# Designing a minibinder for a pyrimidine 5'-nucleotidase

The target is a pyrimidine 5'-nucleotidase from the Terrabacteria group, possibly a single domain of it.

Target sequence: MIQHILFDLDNTLYPPSTGLMAAVDRRIARYFARELGLRLPEAEQLRADYCWQYSSCTTGVLRGARLDLDAFLTDVHAIPVEHHLLAPNPALAAMLKQLQLVKWIFTNAPAEYARRVLDALGVMGHFRGIFDIRFLGFVGKPEPAAYERVLAAIGARGEECAMVEDSVANLAPAAALGMTTVLVTAGGGVPEPWVDVTASDLSELPAVLNSVVRTQTPLALDRVGTST

Starting binder: MTEEEREELEEVLRRAERVLAFVSPDDKDTREALEILRDMTRKALESGSSEDYQRFRIMYALWMKFVKSGGSKKYMNKIREFARQ

Every structure and binding change here is a computational prediction, not an experimental observation.

## Design 1: R14Q and R15H

Q: Would you expect R14Q with R15H to help this binder engage the target?

A: No, the pair is predicted to hinder engagement. In the binder's first helix, R14 has no lasting target contact, while R15 forms a salt bridge with target D49, hydrogen bonds to the A48 backbone and lies against W52. The variant cannot be placed reliably. Shorter, mostly neutral histidine probably cannot replace arginine, though neither substitution is tested alone. The starting binder remains the parent sequence, the one each new design builds on.

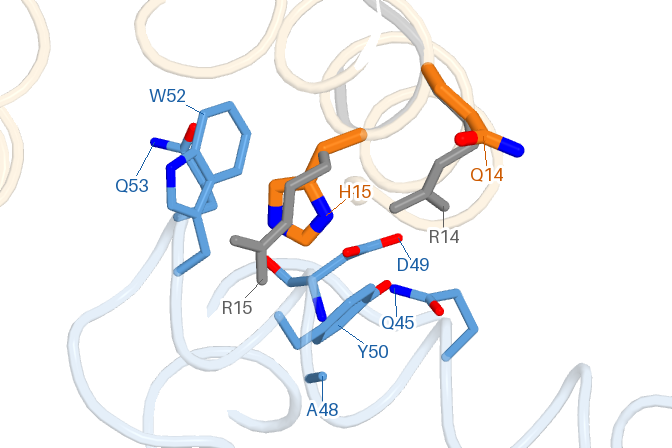
R14Q and R15H overlaid on the earlier pose near target A48, D49 and W52, with old side chains gray, new ones orange and target residues blue. Throughout, dashed lines are the polar contacts of just the one model drawn; the discussion ignores those that don't recur across predictions.

## Design 2: F22M

Q: Claim: the F22M variant binds better than the parent sequence. Agree or disagree?

A: Disagree; it is predicted to bind worse. Binder F22, in helix 1, nestles among target L36, L38 and L46, and its backbone hydrogen bonds to Y50. Methionine leaves the binding arrangement uncertain, suggesting that this greasy patch prefers a broad ring to a flexible chain. F22 stays.

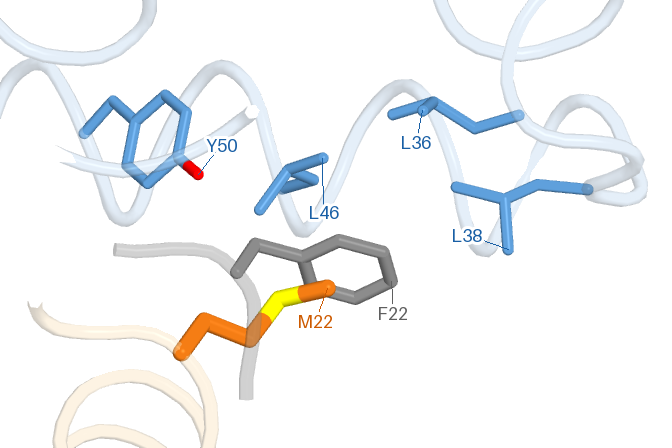
F22M beside target L36, L38, L46 and Y50.

## Design 3: M64R

Q: Is the M64R variant worth pursuing for binding?

A: Not on this parent sequence; predicted binding is about unchanged. Neither methionine nor arginine at this spot in binder helix 3 makes steady contact with the target, which likely explains the indifference. The substitution is not kept.

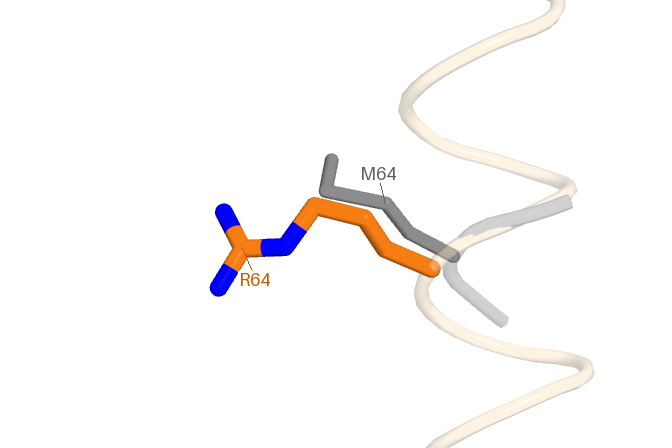
M64R, with no target residue close enough to draw.

## Design 4: W63N

Q: Should W63N help the binder engage the target?

A: Yes, the predicted improvement is large. Binder W63, in helix 3, rests against target W52 and Q53 and hydrogen bonds to Q53. Asparagine keeps only the hydrogen bond. Meanwhile, binder Y60 and M64 settle against target W52, and binder V67 reaches S55, although binder V19 and T30 lose touch with Q53. Removing the bulky ring may let helix 3 seat better. This becomes the parent sequence.

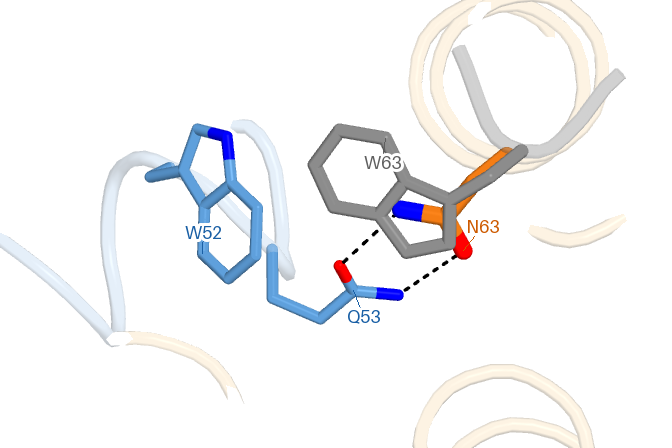
W63N beside target W52 and Q53.

## Design 5: S24Y and K68Y

Q: Claim: S24Y with K68Y makes a better binder. Agree or disagree?

A: Disagree; predicted binding is far worse. Binder S24, in the loop after helix 1, makes a backbone-to-backbone hydrogen bond with target G64. Binder K68, in helix 3, makes one with target A169, touches V168 and forms a salt bridge with E192. No dependable bound structure emerges. Crowding at 24 or lost charge at 68 could be responsible, and both substitutions are dropped.

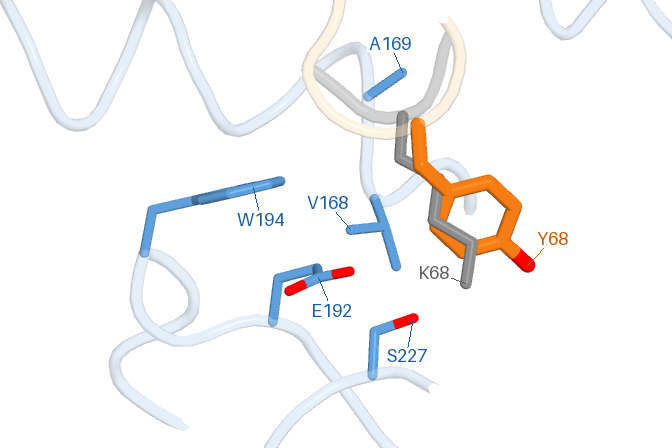
K68Y near target V168, A169, E192 and W194.

## Design 6: L37F

Q: Is L37F worth pursuing for binding?

A: No, it is predicted to bind much worse. Binder L37, in helix 2, leans on target W52, and with phenylalanine the complex is no longer modelled with confidence. Both side chains are hydrophobic, so the trouble is probably fit. L37 stays.

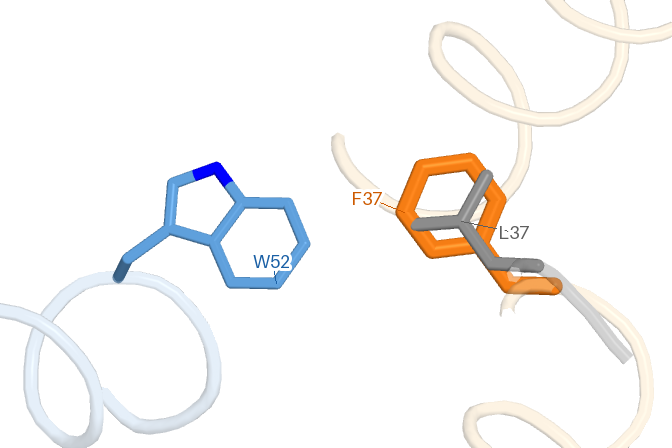
L37F beside target W52.

## Design 7: V19A

Q: Would you expect V19A to improve engagement?

A: No, it should hinder engagement severely, according to the prediction. Binder V19, in helix 1, sits against target D49 and Y50. The alanine variant has no reliable placement, perhaps because losing two methyl groups leaves a gap against the target helix. V19 stays.

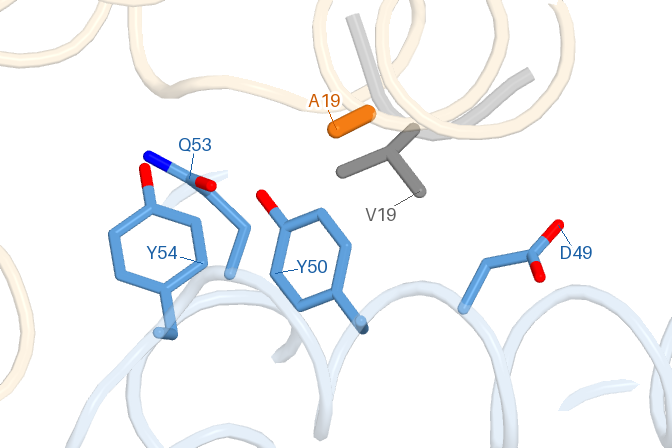
V19A near target D49, Y50, Q53 and Y54.

## Design 8: L37A

Q: Claim: L37A improves on the parent sequence. Agree or disagree?

A: Disagree; it is predicted to bind far worse. Alanine removes most of the side chain that meets target W52, and the pose becomes uncertain. Since larger phenylalanine also fares badly, this position seems to need leucine's size and shape. The parent sequence is unchanged.

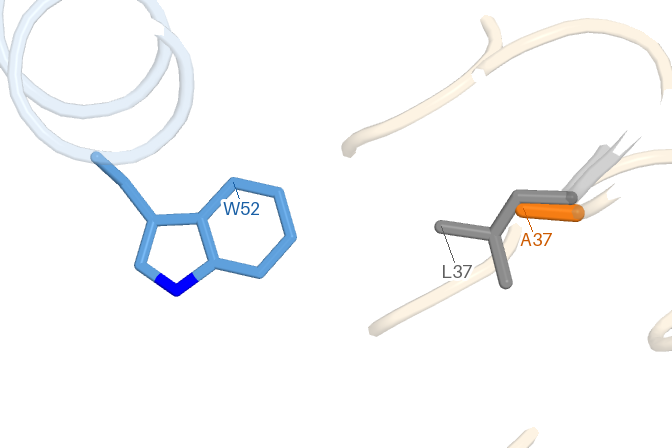
L37A beside target W52.

## Design 9: M64R with N63 in place

Q: Is M64R worth pursuing now that the binder carries W63N?

A: Yes, it is predicted to bind far better. Binder M64 now lies against target W52. Arginine keeps that contact and adds hydrogen bonds to the W52 backbone and to Q53, while binder N63 gives up its own bond to Q53. The substitution that made little difference in design 3 apparently pays off once W63N brings it within reach. This is the new parent sequence.

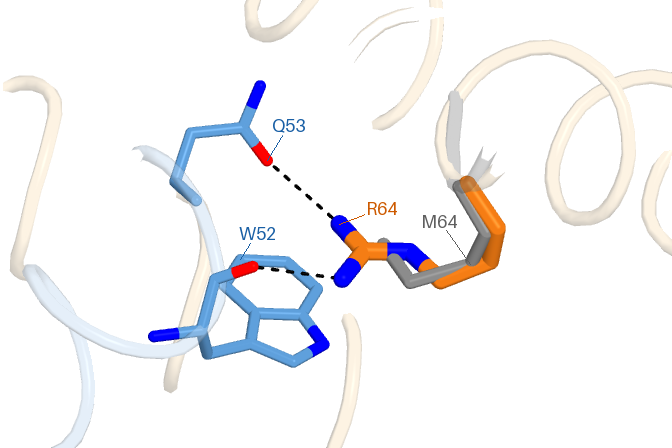
M64R beside target W52 and Q53.

## Design 10: R15V

Q: Would you expect R15V to help the binder engage?

A: No, predicted engagement drops sharply. Valine still touches target W52 but loses the salt bridge to D49 and the hydrogen bond to the A48 backbone. Elsewhere, binder R18 loses target L46, binder F22 loses L36, and binder S24 loses its backbone bond to G64. Consistent with design 1, arginine's reach and charge appear to anchor helix 1. R15 stays.

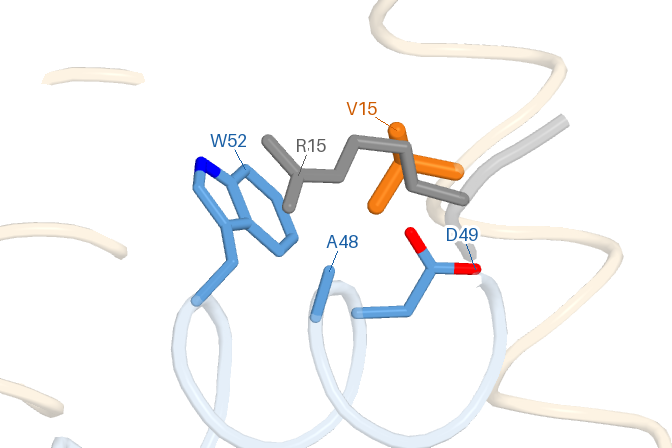
R15V near target A48, D49 and W52.

## Design 11: T30L and S72Q

Q: Claim: T30L with S72Q outperforms the parent sequence. Agree or disagree?

A: Disagree; predicted binding is much worse. Binder T30, in helix 2, touches target Y54, while binder S72, in a loop, has no consistent contact. The variant's position on the target is unresolved. Leucine may crowd Y54, but the effects of the two substitutions cannot be separated. Neither is kept.

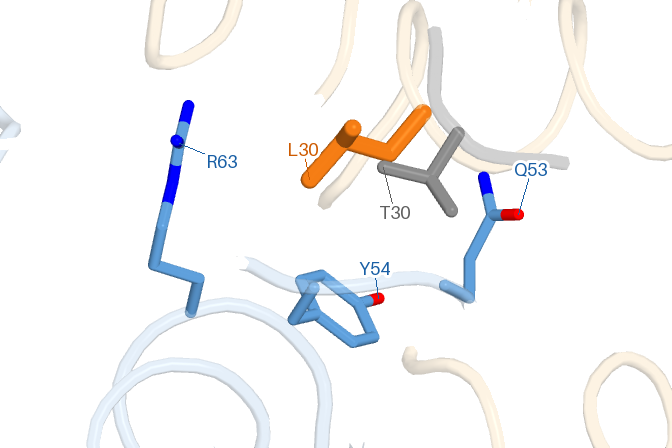
T30L near target Q53, Y54 and R63.

## Design 12: Y60M

Q: Is the Y60M variant worth pursuing?

A: No, it is predicted to bind worse. Binder Y60, in helix 3, now only grazes target W52, whereas methionine makes fuller contact with it. The contacts do not explain the decline. Y60 stays.

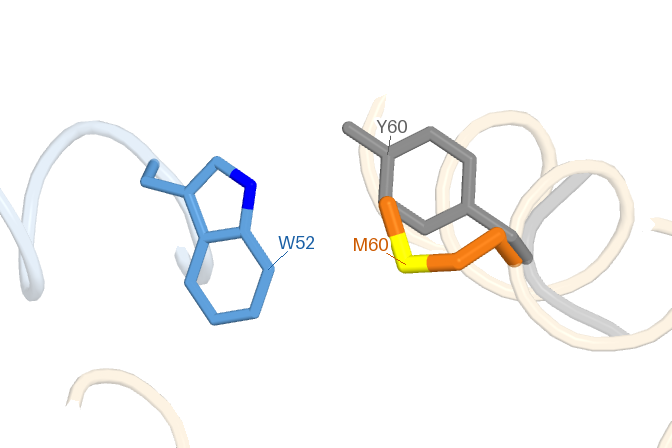
Y60M beside target W52.

## Design 13: V67H

Q: Should V67H help engagement?

A: No, it is predicted to hinder it greatly. Binder V67, in helix 3, tucks against target Q53 and S55, and histidine yields no trustworthy pose. A larger, polar ring may not fit where compact valine does. V67 stays.

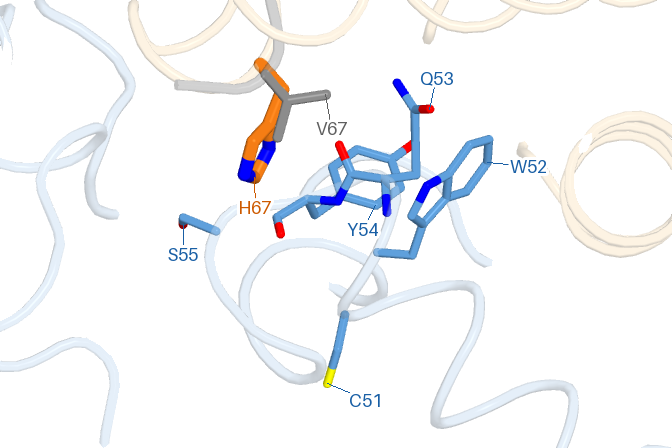
V67H near target W52, Q53, Y54 and S55.

## Design 14: F22Y and V23I

Q: Claim: F22Y with V23I is a better binder than the parent sequence. Agree or disagree?

A: Agree, it is predicted to bind better. Binder Y22 preserves phenylalanine's contacts with target L36, L38, L46 and Y50, including the backbone hydrogen bond. In the adjoining loop, binder V23 only brushes target Y50, Y54 and G64, while isoleucine rests firmly on G64. Binder T30 also regains target Q53. Keeping the ring while filling a little more space may help, though neither substitution can be credited alone. Both join the parent sequence.

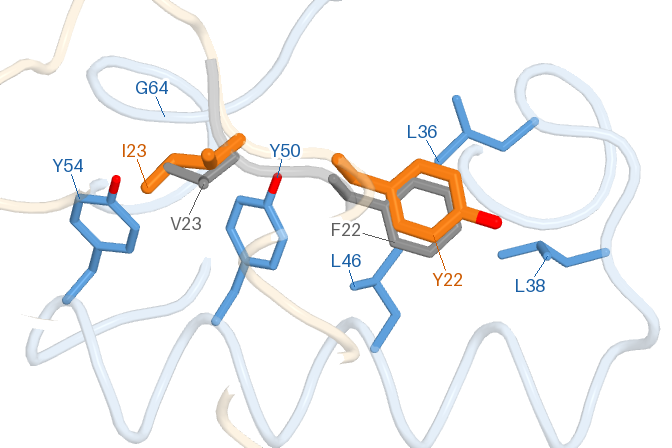
F22Y and V23I near target L36, L38, L46, Y50 and G64.

## Design 15: G70D

Q: Is G70D worth pursuing for binding?

A: No, it is predicted to bind far worse. Binder G70, in the loop after helix 3, hydrogen bonds through its backbone to target R63. Aspartate keeps that bond and adds a salt bridge to R63, but lands near negatively charged target E143. Binder K65 loses its salt bridge to target E192, binder T30 loses Q53, and binder V67 loses S55. Repulsion, or the loss of glycine's flexibility, may outweigh the new pairing. G70 stays.

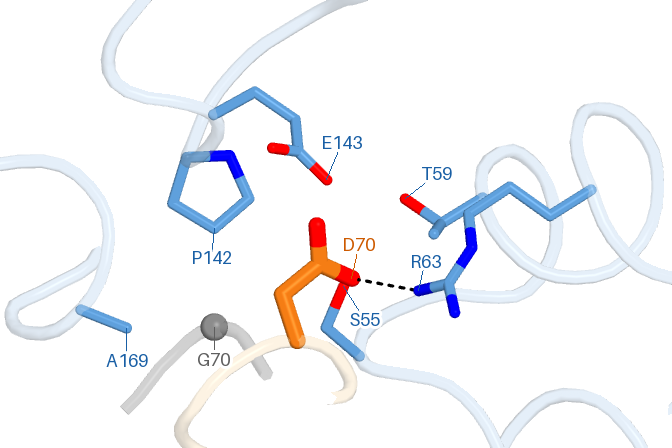
G70D near target R63, P142 and E143.

## What this target wants

The best design overall is design 14, which carries F22Y, V23I, W63N and M64R and is predicted to bind far better than the starting binder.

Final binder: MTEEEREELEEVLRRAERVLAYISPDDKDTREALEILRDMTRKALESGSSEDYQRFRIMYALNRKFVKSGGSKKYMNKIREFARQ

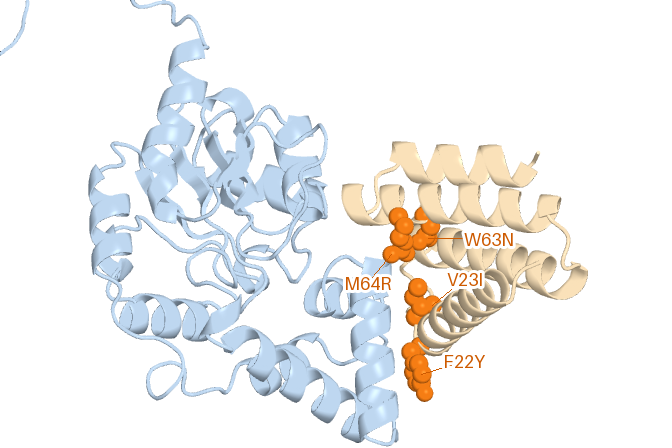
The final complex, with the target pale blue, the binder pale orange and side chains that differ from the start as orange spheres.

The predictions favor a binder that surrounds the target helix bearing D49, W52 and Q53. Binder R15 and R18 supply positive charge to D49, with V19 fitted alongside. Leucine at binder position 37 suits W52, and compact valine at 67 suits Q53 and S55. Arginine at 64 hydrogen bonds to W52 and Q53, but helps only after the bulky tryptophan at 63 gives way to asparagine.

Around this core, the models favor an aromatic ring at binder position 22 against the target's leucines, with tyrosine and neighboring I23 the best pairing tried. Binder K65 and K68 pair with target E192, while binder S24 and G70 make backbone hydrogen bonds to target G64 and R63, respectively.

The predictions argue against shortening R15 or V19, resizing L37, putting methionine at 22 or 60, enlarging V67, or placing an acid at 70 near target E143. They also disfavor the pairs S24Y with K68Y and T30L with S72Q.